Mutating a minibinder against succinyl-diaminopimelate desuccinylase

Target, from unclassified Halieaceae: MPACYVTGFAQGGGAIFNCTVNDVVSQGDVCDRLRQTEGLETLVLRCQPSPSLVEGNRDQEMKALQAFIEAPWMLLQAALGIPSCAQLRVVLELPQPTTDLTKSIESFWSCWLAAQNFDAEDTQCKVELRLLTEVPAGES

Starting binder, 67 residues: RRRRRRDADDEEDREFRRRIRRRMFRDFEEALDRLMRLFRPYMSDERWRRMFRWAMDAFEEMMERDR

This is the structural model for those sequences.
Amino acid sequence: MPACYVTGFAQGGGAIFNCTVNDVVSQGDVCDRLRQTEGLETLVLRCQPSPSLVEGNRDQEMKALQAFIEAPWMLLQAALGIPSCAQLRVVLELPQPTTDLTKSIESFWSCWLAAQNFDAEDTQCKVELRLLTEVPAGES
Amino acid sequence: RRRRRRDADDEEDREFRRRIRRRMFRDFEEALDRLMRLFRPYMSDERWRRMFRWAMDAFEEMMERDR
């Protein structure tokens, strides 16, 4: 199933926050935990596709909407609300845009983040967009 | 008089930024439209229109946090 993996790192690179937004752990719960985390230097929002993501499959596409749009958007808003967010590096990692769905998701985030970063003040974090570059493993 | 030049430069900068913001707004609207069309078969017309409006309102609010 498509999922949004959330990892927070302290200075020096140690992971101090690790959550996944899914059917069991709500976006609100993760956002609350994020707001309570101290020492956060880097936040990575990894939008991981299912290995068998099939276009036209209603359940999988609706899960992708949650994992690749809704959850990262909510988490981004929470990160922007952290009092020390100006020192926070936020990275949004998206699937390679190889399908109509993943192309549309990449286009959405490219436009959103370009606008957000254009007017960002020094007191606000800037968000990096990164494409997941690993070749899908054959049957490992 | 030099103050007037600085005011003109400031106005030119504000106009340039406004043009860029309008372009970003249009680009986002087009990207959102393409994304939302993929989900039209899975949503009622009413839900689709509400989500589209909500996303455009959220984008506009983000842009209006201009400093």

The site on the target was mostly helical, with a hydrophobic centre around Phe108, Cys111 and Trp112. Target Arg58, Glu61, Met62 and Leu65 lay toward one end, and a loop carrying Phe118 and Asp119 at the other. The binder's first helix spanned the site, while its second reached target Trp73, Trp112, Ala115 and Gln116.

All structures and outcomes here were computed from models of the interface, not measured. Each mutant was compared with the template, the best design up to that point. Target residues are labelled as such; all others belong to the binder.

1. Met43Leu + Met62Tyr + Asp66Asn was predicted to destabilize the complex severely. In the template, Met62 on the second helix lay against target Trp112, Ala115 and Gln116, while loop residues Met43 and Asp66 only grazed the surface. The mutant could not be placed reliably, so the cause remained unclear.

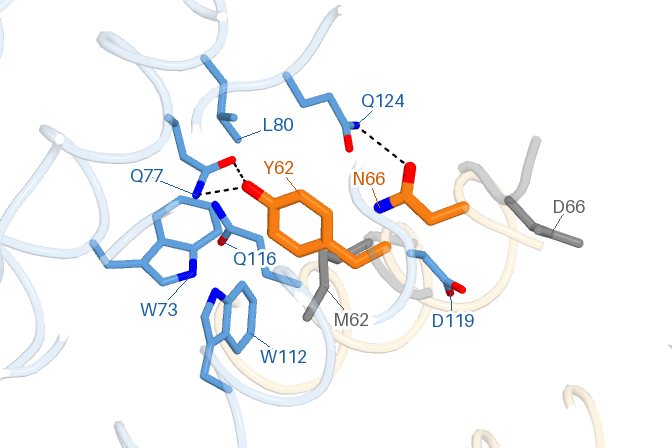
Met62Tyr and Asp66Asn near target Trp112, Gln116 and Asp119, with old side chains gray, new ones orange and target residues blue. The close-ups each come from a single predicted structure, whose polar contacts are dashed; the description keeps to bonds found in a majority of the models.

2. Arg34Ser left computed binding essentially unchanged and was not kept. On the first helix, arginine had brushed target Ser104 and Ser107, and serine brushed only the former, suggesting a peripheral position.

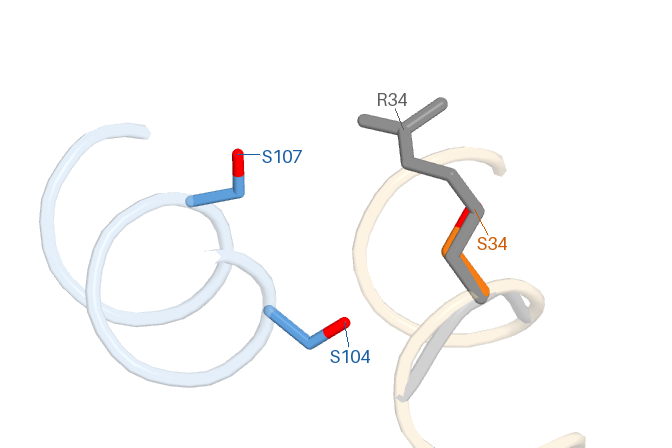
Arg34Ser beside target Ser104 and Ser107.

3. Asp9Glu + Ala31Gln + Met43Arg gave a large predicted loss. Ala31 had rested on target Ser107; glutamine also reached target Phe108 and Cys111. Neither Glu9 nor Arg43 made a lasting contact. The binder shifted and Phe59 left target Trp112 and Ala115, perhaps to accommodate the longer residue 31, though that mutation was not isolated.

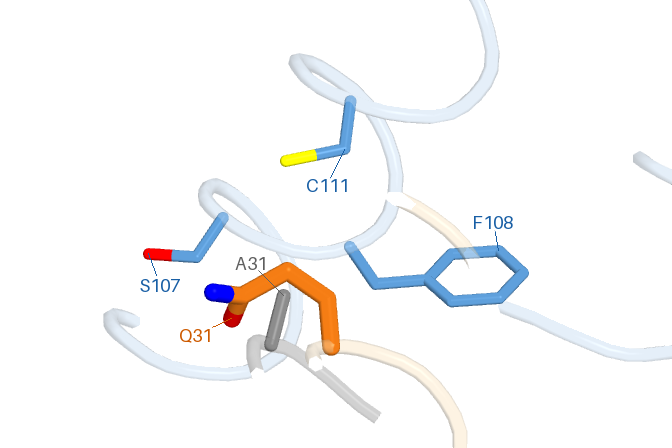
Ala31Gln with target Ser107, Phe108 and Cys111.

4. With Leu32Arg + Leu38Asn + Tyr42Glu, computed binding went down sharply. Along the first helix, residue 32 lost target Phe108, and residue 38 traded packing on target Asp100 and Leu101 for a hydrogen bond to target Ser104. Tyr42 had lain against target Arg58 and Glu61, hydrogen bonding to the latter and to the target Gly56 backbone; glutamate made just a salt bridge to target Arg58. The new polar contacts apparently could not replace the packing.

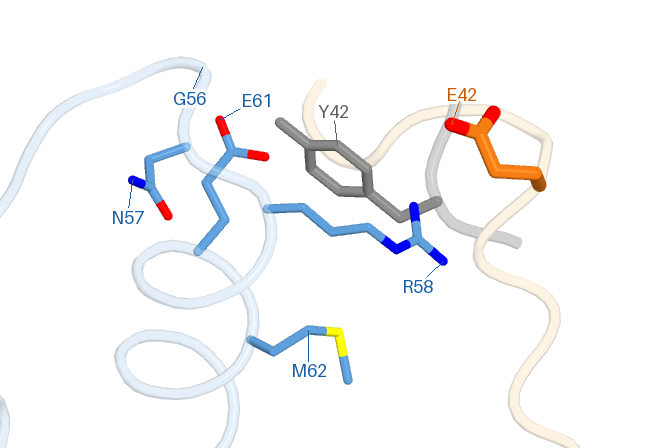
Tyr42Glu among target Gly56, Arg58 and Glu61.

5. Phe28Trp was predicted to diminish binding greatly. Phe28, on the first helix, had nestled against target Phe108, Cys111 and Trp112. No dependable arrangement emerged with tryptophan, whose larger ring may not have fitted there.

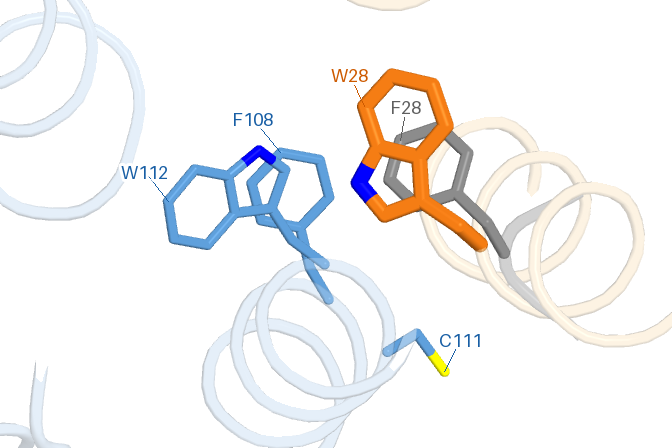
Phe28Trp with target Phe108, Cys111 and Trp112.

6. Ile20Leu produced a predicted loss. Both isomers touched target Phe118 from the first helix. Nearby Met24 lost target Ala114, but the contacts offered no firm explanation.

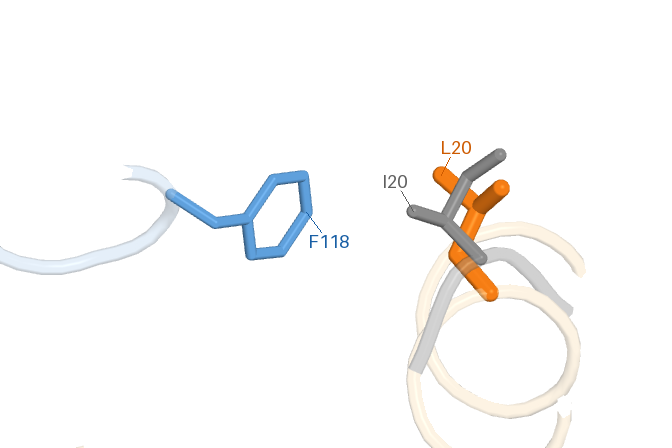
Ile20Leu beside target Phe118.

7. Arg21Tyr + Leu38Val + Phe39Val was predicted to destabilize the complex. The salt bridge from Arg21 to target Asp119 disappeared, while Val38 kept the leucine's partners. Phe39 had spanned target Glu61, Met62, Leu65 and Leu101, of which valine reached only Leu65. Both the lost charge and the shorter reach could have contributed.

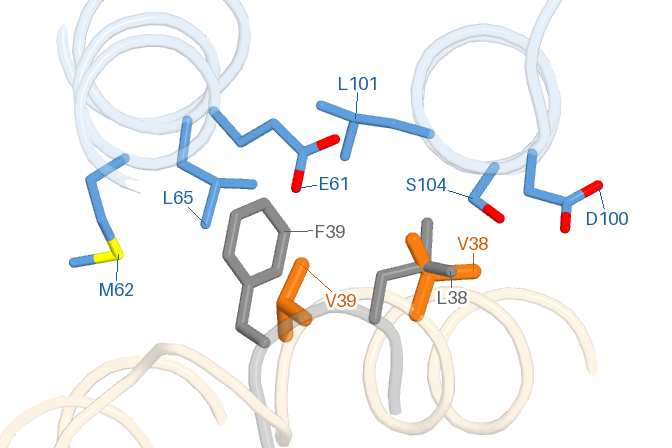
Leu38Val and Phe39Val near target Glu61, Met62, Leu65, Asp100 and Leu101.

8. For Arg21Asn + Leu32Glu + Ala58Gln, the predicted loss was large. Arg21 had paired with target Asp119, Leu32 had covered target Phe108, and Ala58 had skimmed target Trp73 and Trp112. A carboxylate facing the hydrophobic centre was a plausible cost, but the mutant's placement was too uncertain to tell.

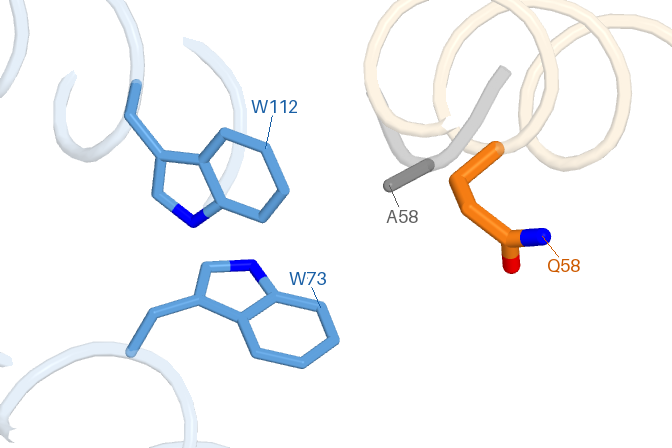
Ala58Gln near target Trp73 and Trp112, with the mutant laid onto the template's pose.

9. Ala31Glu sent computed binding far down. Glutamate kept the contact with target Ser107 and added target Cys111. Together with the glutamine in mutant 3, this suggested that the position suited a small side chain better than a long polar one, which is costly to shield from water.

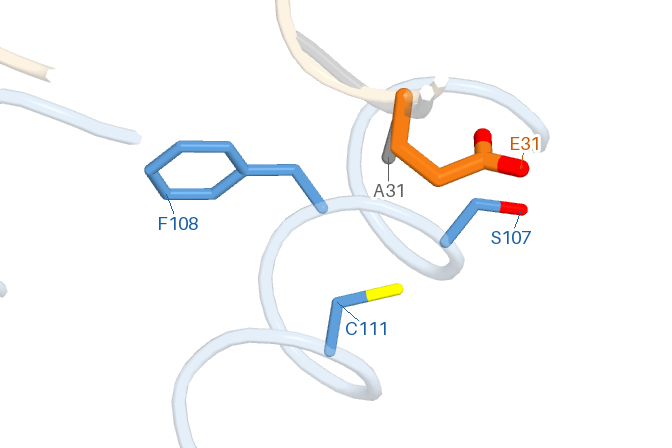
Ala31Glu with target Ser107, Phe108 and Cys111.

10. Trp54Asp made little difference to predicted binding, and the template stayed. The second helix lost its contact from residue 54 to target Trp73, while Trp48 picked up target Leu65, Gln66 and Glu70. Either the old contact mattered little or the new ones compensated.

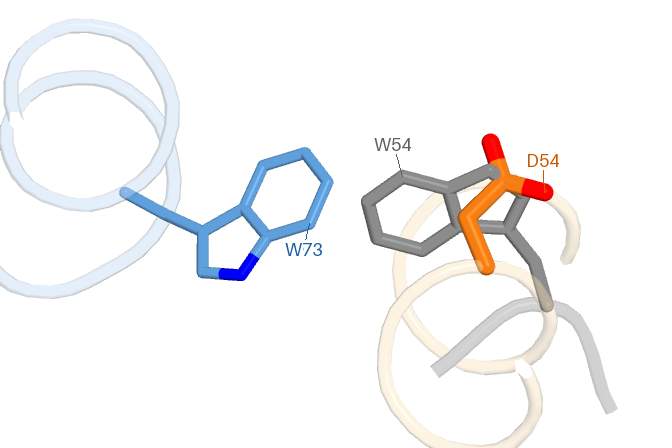
Trp54Asp beside target Trp73.

11. Phe28Leu was predicted to destabilize the complex strongly. Leucine still met target Phe108, Cys111 and Trp112, but contacts changed at both ends of the site: Arg17 lost its salt bridge to target Asp119, and Phe39 left target Met62. With tryptophan also disfavored, the centre seemed to require phenylalanine's particular size and shape.

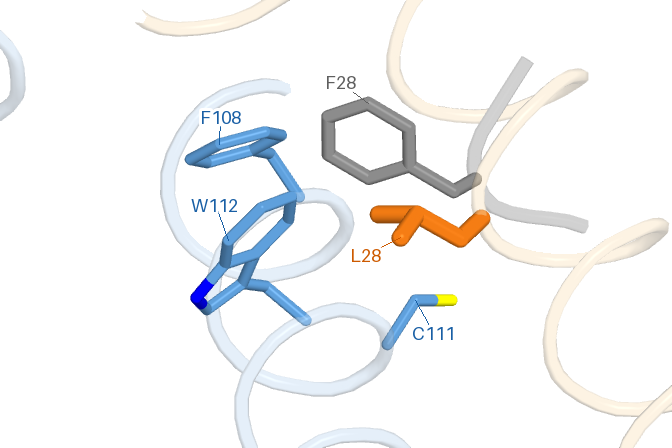
Phe28Leu with target Phe108, Cys111 and Trp112.

12. Computed binding went down with Ala58Phe. Where alanine had hardly reached the target from the second helix, the ring lay on target Trp112, Ala115 and Gln116. Phe59 lost target Trp112 and Ala115, so the new ring probably displaced its neighbor.

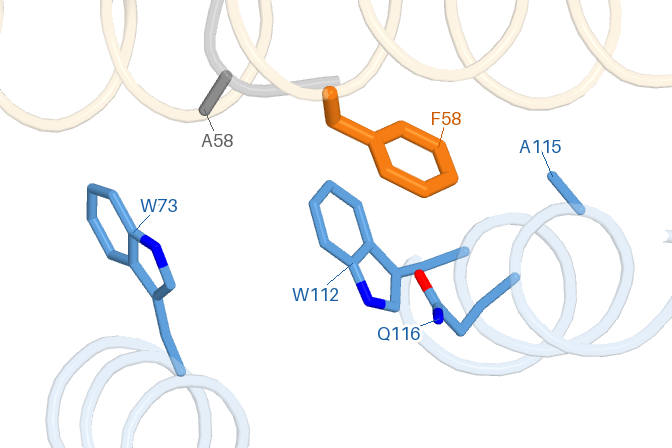
Ala58Phe among target Trp73, Trp112, Ala115 and Gln116.

13. Phe28Leu + Arg47Asn + Arg67Glu brought a steep predicted loss. Leu28 retained the central contacts, Asn47 settled on target Met62, and residue 67 lost its faint touch on target Glu121 and Gln124. Phe28Leu alone had been very costly in mutant 11, making it the likely cause.

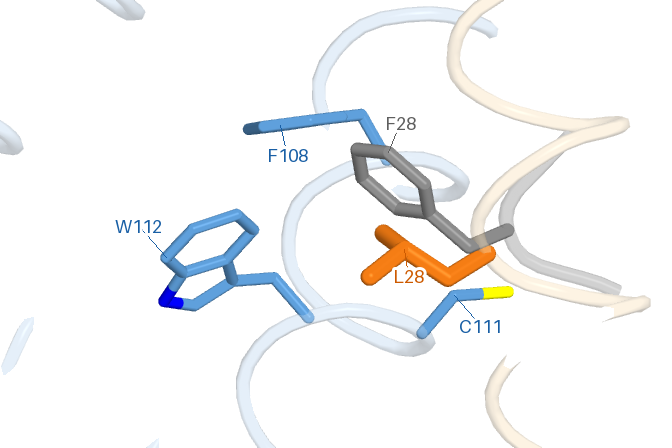
Phe28Leu in the triple mutant, with target Phe108, Cys111 and Trp112.

14. Arg17Phe + Leu38Asn + Phe59Tyr was predicted to diminish binding severely. Phe17 stayed on target Phe118 but could not form the salt bridge to target Asp119. Asn38 again exchanged packing for a hydrogen bond to target Ser104, and Tyr59 came away from target Trp112 and Ala115. Their separate costs could not be resolved.

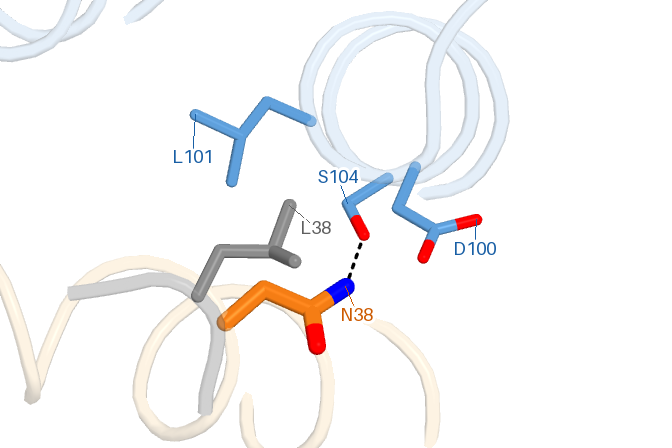
Leu38Asn near target Asp100, Leu101 and Ser104.

15. Ile20Glu was predicted to boost binding and became the template. Glutamate still lay against target Phe118, and Met24 lost target Ala114, just as with leucine in mutant 6, so the contacts did not explain the opposite outcomes. Possibly the negative charge steadied this arginine-rich stretch of the binder's helix.

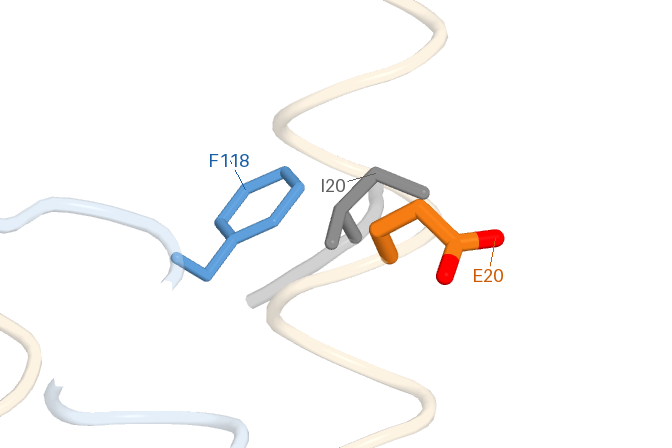
Ile20Glu beside target Phe118.

16. Arg17Lys + Trp48Met + Ala55Thr gave a predicted gain over the new template and was carried forward. Lys17 kept target Phe118 and the salt bridge to target Asp119, and now also packed against that aspartate. Ala55 had only grazed target Trp112, whereas threonine reached target Phe108 from the second helix. Residue 48 had no lasting contact before or after, and Arg21 gained target Phe118. Fuller packing may explain the gain, but no single mutation could be credited.

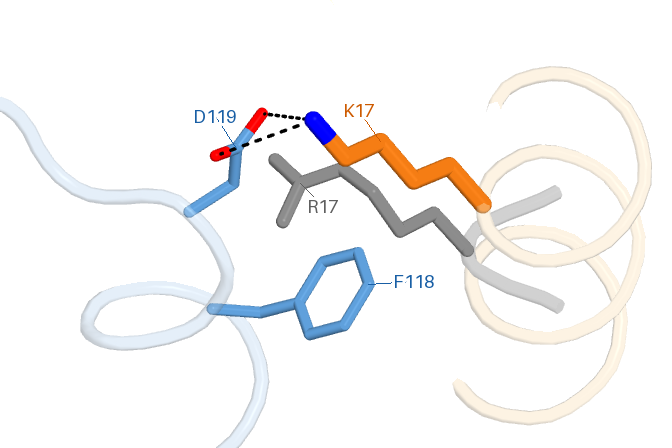
Arg17Lys with target Phe118 and Asp119.

17. Leu32Ile drove computed binding down steeply. Isoleucine still touched target Phe108, but Phe16 lost target Phe118, Leu35 lost target Ile69, and Tyr42 lost target Met62, while other contacts formed. Branching closer to the backbone may have changed how the whole helix sat.

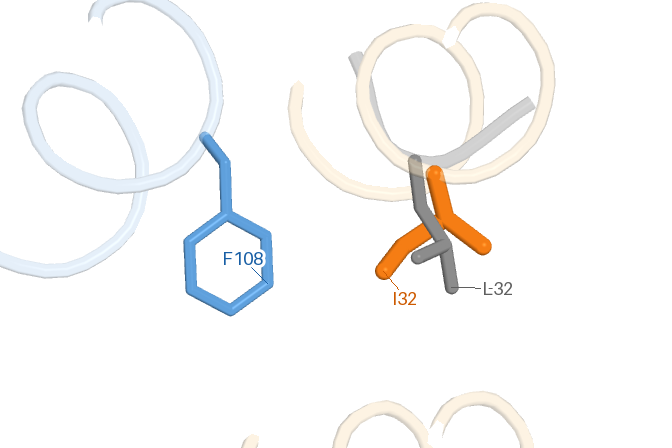
Leu32Ile beside target Phe108.

The best design was mutant 16, carrying Arg17Lys + Ile20Glu + Trp48Met + Ala55Thr. Its interface was modelled with confidence, and its predicted gain over the start was large.

Final binder: RRRRRRDADDEEDREFKRRERRRMFRDFEEALDRLMRLFRPYMSDERMRRMFRWTMDAFEEMMERDR

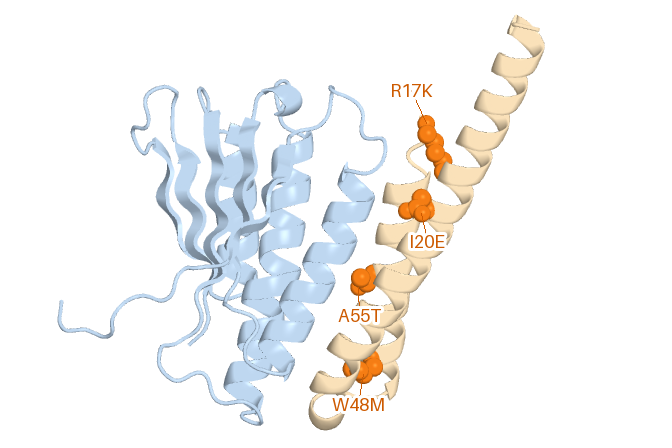
The final complex, with the target pale blue, the binder pale orange and side chains that differ from the start as orange spheres.

Overall, the predictions favored a closely fitted hydrophobic face on the first helix. At its centre were phenylalanine at 28 against target Phe108, Cys111 and Trp112, a small alanine at 31, and leucine at 32. Leu35, Leu38, Phe39 and the hydrogen-bonding Tyr42 extended this face toward target Glu61, and Thr55, Phe59, Met62 and Met63 supported it from the second helix, although none of these was tested alone. At the target's Phe118 and Asp119 loop, the favored design had positive side chains at 17 and 21 and glutamate at 20.

Positions 34 and 54 tolerated the substitutions tried. The predictions argued against resizing residue 28, putting long polar side chains at 31, replacing Leu32 even with its isomer, or adding a bulky ring at 58. Mutants that traded hydrophobic packing for polar contacts also fared poorly.